Refining a minibinder against a Chloroflexota haloacid dehalogenase

The starting design is a helical minibinder of 67 residues that lays its second and third helices against a haloacid dehalogenase from Chloroflexota. Nothing here is measured: the structures are predicted, and every change in binding reflects how a structure prediction model rates that variant's interface.

Target sequence: MAIHAVIFDLGGTLIDWPDWDEDVLRRWGLSYDYLRAKAPDRDWPAKECYVDAMRGAELAHWQRVNTIQASATPEEVLQEGFQTLGCTVSDAELRIALDGYGQAVNGWAMVFPDAVPTLLSLRKQGYRIGLLSNTWWAAAWHNSDLATHGLDSLLDVVLYTSELPHSKPHPEVFRIVSKLLEVDPSECIMVGDRLVDDVSGALGAGMRGIWKKTPYPWPEPAHIQPTAIITHLAELLPLLETLNMQ

Starting binder sequence: MILEKLEEFMERFKEKGMPEIYIKHLDFAIENYPRWLKKYKKYGVPQESVDEEVEAFLKLMEKILKE

The two are predicted to dock like this:
Amino acid sequence: MAIHAVIFDLGGTLIDWPDWDEDVLRRWGLSYDYLRAKAPDRDWPAKECYVDAMRGAELAHWQRVNTIQASATPEEVLQEGFQTLGCTVSDAELRIALDGYGQAVNGWAMVFPDAVPTLLSLRKQGYRIGLLSNTWWAAAWHNSDLATHGLDSLLDVVLYTSELPHSKPHPEVFRIVSKLLEVDPSECIMVGDRLVDDVSGALGAGMRGIWKKTPYPWPEPAHIQPTAIITHLAELLPLLETLNMQ
Amino acid sequence: MILEKLEEFMERFKEKGMPEIYIKHLDFAIENYPRWLKKYKKYGVPQESVDEEVEAFLKLMEKILKE
């Protein structure tokens, strides 16, 4: 079956956060500073307690993604953090906390150098292009990153699991993106850096899957056989041409 | 130097009047190359491997210029 659509993961594939491990707690701290400044009439918990609770909620979210493929909204993640703190927050206070985090992470992402020219080349050849990202972040936060890096105009469909009940590798999220792209799953190829989430998820939905290897220590179970392996996006168009000749 | 090659490509794209999306992307690549290099070094990726990745990107950019 000929490939007519290419679906990309976001993190580790088109963009990255190269200083995530060094900086994530500091960014939660910045979000706290924003909350204190914008809602000063409330006796908020200490900064360190807030940062720990919110980071804990974030990690608990990823555990649920990894075990039961459950997604969450940004509101749900922050509410879980506030519940840990023993804080009941109003809708207005929650919105301020969300804005604080969104501002704290704005501009943090870095685009891979071959992302834009690869997407442009694929579009020139008539491929439909989708994005399918496991995330609890608000769509607006990621869309700001896409716009900053010139990716937003290059994607036909953008799907964030924060707006869905399930996360990759659950087959339903792959079927939704293929339906929105208006192509059959057998005409789709997924490109991502996670062998389990991206490649096995795509294969399980009737798609093909390309593993874009990164140096990160993601699980590599031997039973998952990607359609192909690449190390940088620039390899992709020649590979697709080869696959479509067969 | 990789940064010098990136700057040369940016100037060549400007001189040919290529779409702004490429100019912005090259500028971003220049800005982030040291950060990318520093992070990947923490994962044991030597500079030579990172530079090969950038060279592959520049080959794609050269092809784009010829069109």

The binder's helix 2 runs the length of the site. At one end, its I21 and Y22 rest on the target's L120, and its H25 lies against the target's V111, P113, V116 and P117, with a hydrogen bond to the P113 backbone. In the middle, binder F28, N32 and W36 cover the target loop from M110 to P113. Farther along, binder R35 and K42 form salt bridges with target D19 and E22, while binder Y40, Y43 and V45 gather around target P215. From helix 3, binder F57, L60, M61 and I64 surround target P117, and the binder's terminal E67 pairs with target K124.

Each step makes one swap in the binder and compares the result with the reference, the best design up to that point.

The first step, L6→I, ranks far better than the starting design. Position 6 is in helix 1, and neither side chain makes a lasting contact with the target. The only interface change is that binder I21 loses target L154, so the contacts do not explain the gain. Isoleucine may alter how the binder's own helices fit together. I6 is carried forward in the new reference.

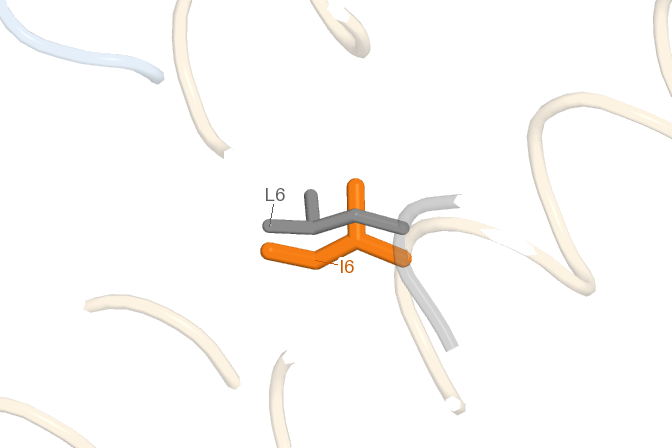
The L6→I swap, with no target residue near enough to draw; close-ups show the old side chain in gray, the new one in orange and target residues in blue. In every panel, a dashed line is a polar contact in that particular model; the text counts only contacts that most of the models share.

With H25→L, in helix 2, predicted binding is reduced. In the reference, histidine lies against target V111 and V116; leucine keeps V116 and exchanges V111 for P117. Elsewhere, binder I21 loses target L120, binder M61 loses target P117, and binder E53 comes close to the like-charged target D114. These shifts suggest that a purely nonpolar side chain seats the binder less well, despite the nonpolar neighbors. Histidine stays.

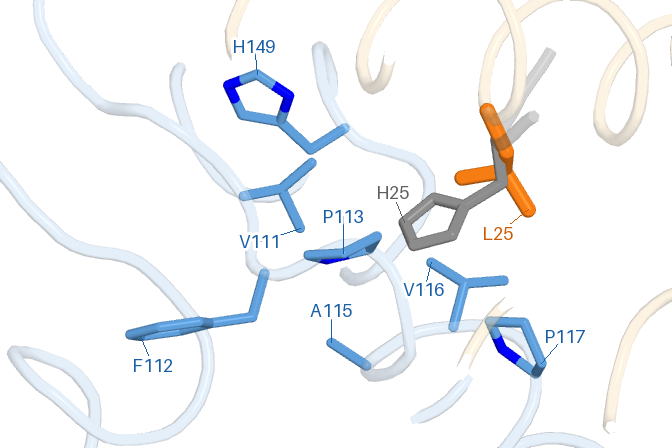
H25→L beside target V111, P113, V116, P117 and H149.

L60→E, in helix 3, ranks worse. Leucine touches both P117 and A234 of the target, whereas glutamate retains only A234. Proline and alanine side chains offer a carboxylate no partner, so the swap probably gives up nonpolar contact without compensation. The reference keeps L60.

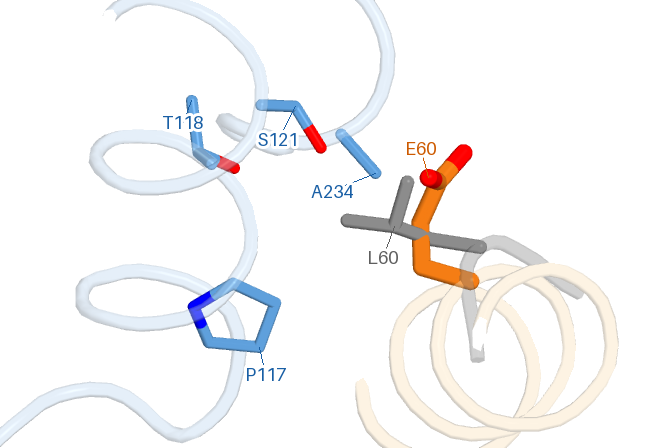
L60→E with target P117, T118, S121 and A234.

Y43→I, near the end of helix 2, is predicted to be very damaging. Tyrosine spans target P215, Y216 and P217, but isoleucine reaches only Y216. Binder K42 also loses a salt bridge to target D21, and binder E53 again approaches target D114. Isoleucine branches right next to the backbone, a shape that may keep it from reaching P215. It is not adopted.

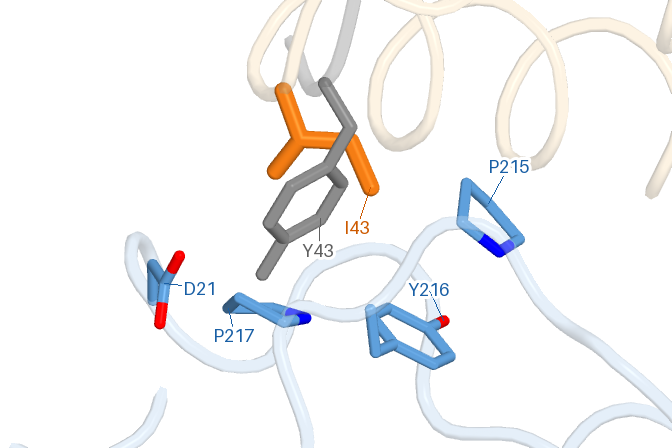
Y43→I alongside target D21, P215, Y216 and P217.

The next step, I64→T, ranks far worse. This helix 3 isoleucine only grazes target P117 and S121, and the smaller, more polar threonine makes no consistent contact. At the same time, binder I21 shifts from target L120 to G150. The penalty is large for so light a contact, which suggests that I64 also helps hold this end of the binder in position. I64 remains.

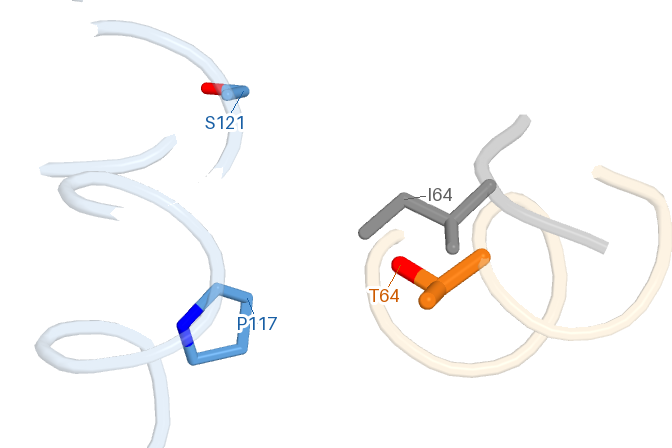
I64→T near target P117 and S121.

Predicted binding falls sharply with H25→F. Where histidine meets target V111 and V116, phenylalanine cannot be assigned contacts, because the model no longer places the binder reliably. A larger ring with no hydrogen-bonding atoms may be hard to accommodate here, but no dependable structure confirms that. The reference is unchanged.

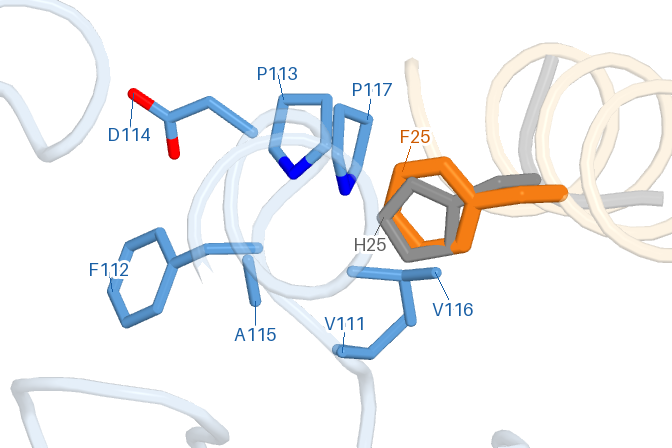
H25→F and the target stretch from V111 to P117.

L60→F ranks below the reference. Phenylalanine keeps leucine's contacts with target P117 and A234 and adds T118, while binder Y22 picks up target P117. However, binder I21 loses target L120, and the salt bridge from binder E67 to target K124 disappears. The bulkier ring seems to gain local contact by disturbing its surroundings, so a swap has to be judged across the whole interface. Leucine is retained.

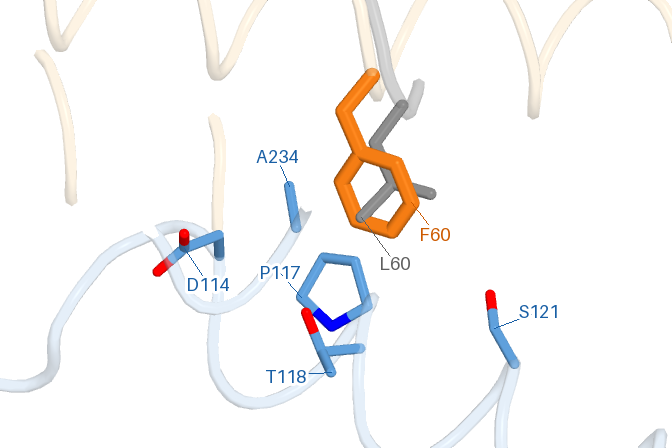
L60→F among target D114, P117, T118, S121 and A234.

Y40→L, in helix 2, is predicted to do serious damage. Both side chains rest against target P215, so the contacts leave the loss unexplained. Leucine lacks both the aromatic ring and the hydroxyl of tyrosine, and this swap cannot separate their contributions. Y40 stays.

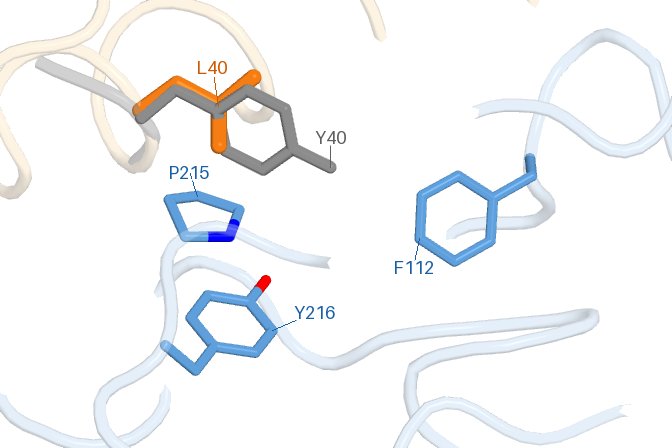
Y40→L with target F112, P215 and Y216.

H25→E ranks far worse. Glutamate holds on to target V116 but loses histidine's contact with V111. It also puts a negative charge among nonpolar side chains and backbone carbonyls, where it is likely to be costly to shield from water and has no hydrogen to donate. The swap is discarded.

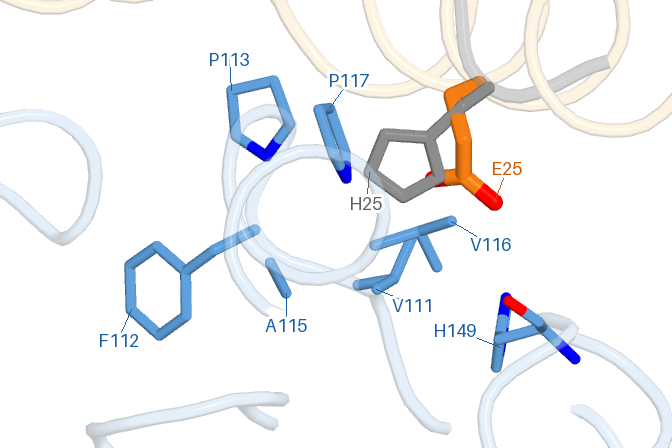
H25→E beside target V111, P113, V116, P117 and H149.

With Y40→F, predicted binding is greatly reduced. Phenylalanine preserves the contact with target P215 and even adds Y216. Since it differs from tyrosine only by the hydroxyl, and leucine also fares badly, that group appears to matter. No hydrogen bond from it to the target is seen, however, so its role is uncertain and could lie within the binder. Tyrosine is kept.

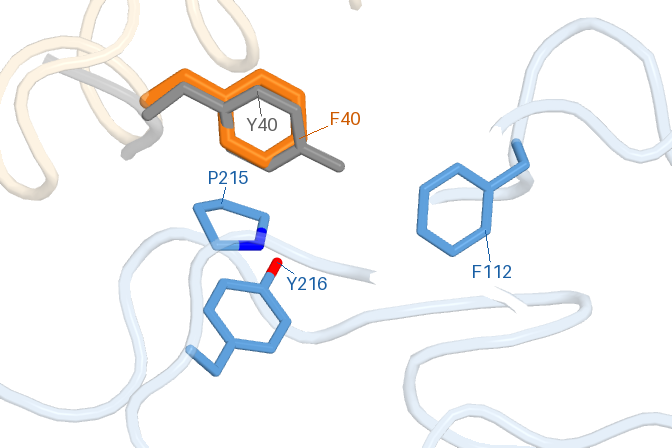
Y40→F with target F112, P215 and Y216.

H25→Q is predicted to be strongly advantageous. Glutamine keeps target V116, gives up V111 and forms a hydrogen bond to the backbone of target H149. The comparison with glutamate is instructive: the two are nearly the same shape and both touch V116 without V111, but only the neutral amide can donate a hydrogen bond. Leucine and phenylalanine cannot donate either, while histidine can. The position therefore seems to favor an uncharged donor, with glutamine's flexible reach fitting best. Q25 joins I6 in the reference.

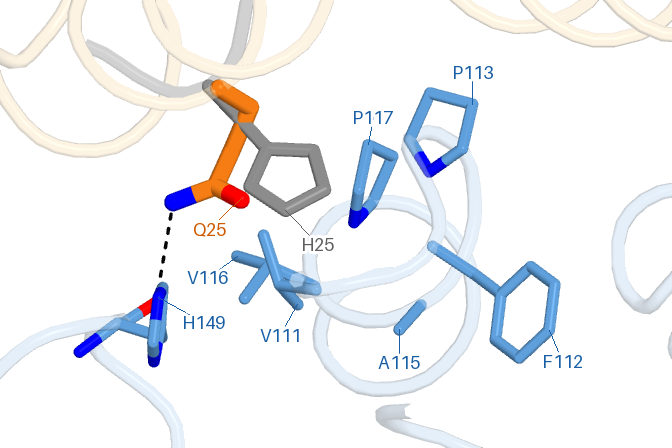
H25→Q beside target V111, P113, V116, P117 and H149.

E52→D, in helix 3, is tolerated, ranking about level with the reference. Glutamate has no persistent contact with the target, and the shorter aspartate just brushes target H232, while binder I64 loses its contact with target P117. Keeping the same charge at the edge of the site apparently changes little. With no clear gain, E52 stays.

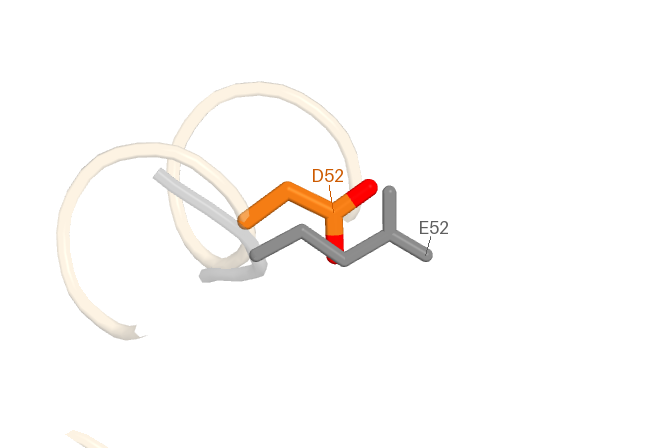
E52→D, with no target residue close enough to be drawn.

F57→W, also in helix 3, ranks worse. Phenylalanine lies across target P113, D114 and P117. Tryptophan keeps the first two and adds a hydrogen bond to the P113 backbone, but loses P117. The new bond apparently does not make up for the poorer fit of the larger ring against that proline. The reference keeps F57.

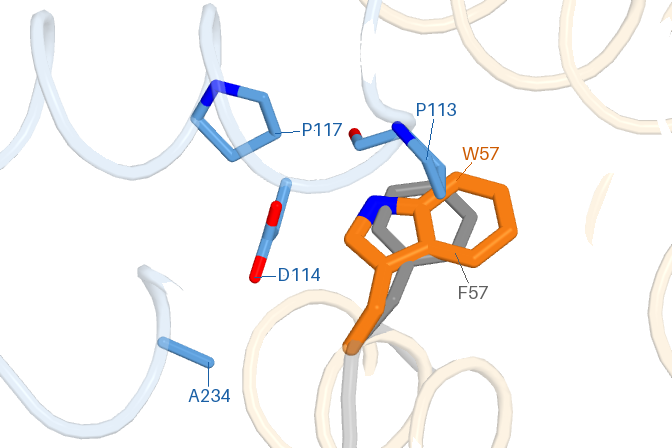
F57→W against target P113, D114, P117 and A234.

Predicted binding improves with Y43→L. In the current reference, tyrosine contacts target P215 and Y216, and leucine keeps both, so an aromatic ring is not required. The salt bridge from binder K42 to target D21 is lost, as it is with isoleucine, making that loss an unlikely explanation for isoleucine's poor result. Leucine branches farther from the backbone, suits a helix better and still reaches P215, which may account for the difference, although the two are tested against different references. Why it beats tyrosine is not evident from the contacts. L43 is carried forward.

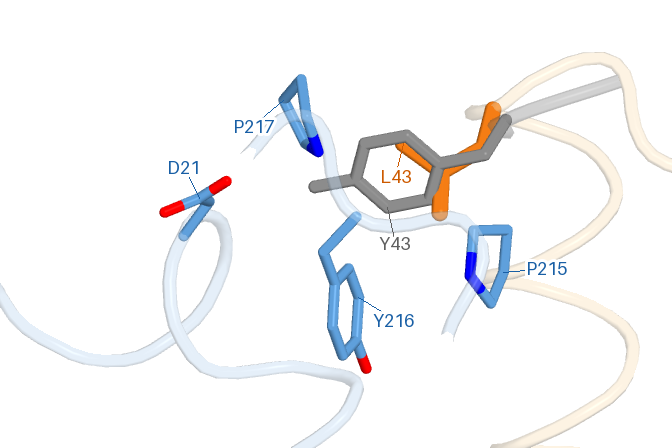
Y43→L alongside target D21, P215, Y216 and P217.

R35→P, in helix 2, ranks far worse. Arginine leans on target P18, forms a salt bridge with D19 and hydrogen-bonds to the backbone of W108. Proline replaces all of this with a contact to target M110. Binder W36 gains target V111 and binder E53 gains target F112, but binder K39 loses its salt bridge to target D21. Proline also lacks the backbone hydrogen that a helix uses, so lost polar contacts and a distorted helix may both contribute. R35 is retained.

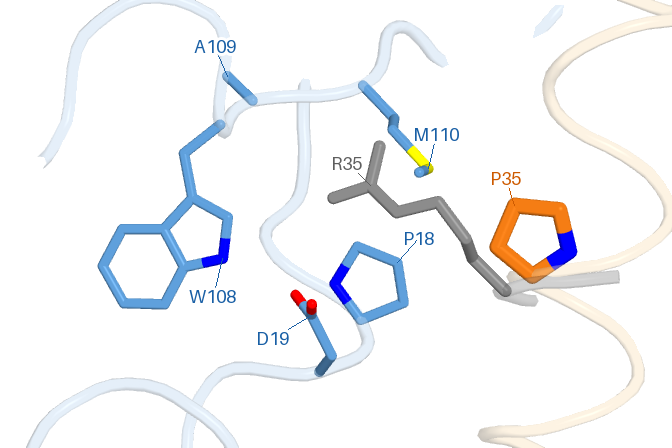
R35→P near target P18, D19, W108, A109 and M110.

The best design overall is L6→I/H25→Q/Y43→L. It ranks far better than the start, and its interface is predicted with confidence.

Final binder sequence: MILEKIEEFMERFKEKGMPEIYIKQLDFAIENYPRWLKKYKKLGVPQESVDEEVEAFLKLMEKILKE

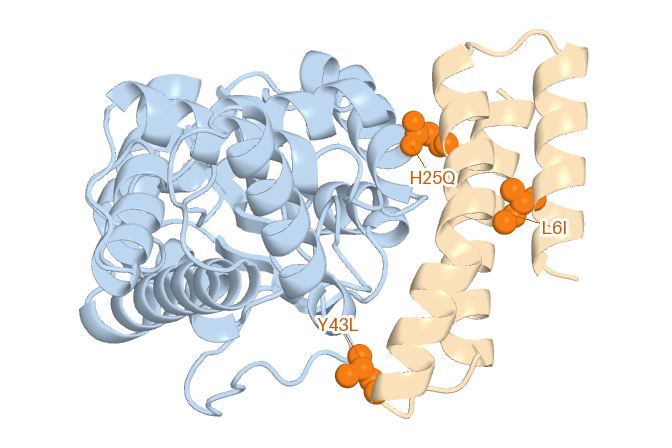
The whole final complex, with the target in pale blue, the binder in pale orange and the side chains that differ from the start as orange spheres.

Against this target, the predictions favor a largely nonpolar face with well-placed polar groups. Around the target's P117, they favor phenylalanine at binder position 57, leucine at 60 and isoleucine at 64. At binder position 25, they favor a neutral hydrogen-bond donor, glutamine, that reaches the target's H149 backbone. Around the target's P215, they prefer tyrosine with its hydroxyl at binder position 40 and leucine at 43. Binder R35 supplies a long, positive side chain for the target's D19 and W108 backbone, and isoleucine is favored at binder position 6, away from the interface. Binder I21, F28 and W36, and the salt bridges from K39, K42 and E67, also contribute contacts in the final model, though no swap tests them directly.

The predictions disfavor a negative charge at binder positions 25 and 60, purely nonpolar side chains at 25 and 40, extra bulk at 57 and 60, isoleucine at 43, threonine at 64 and proline at 35.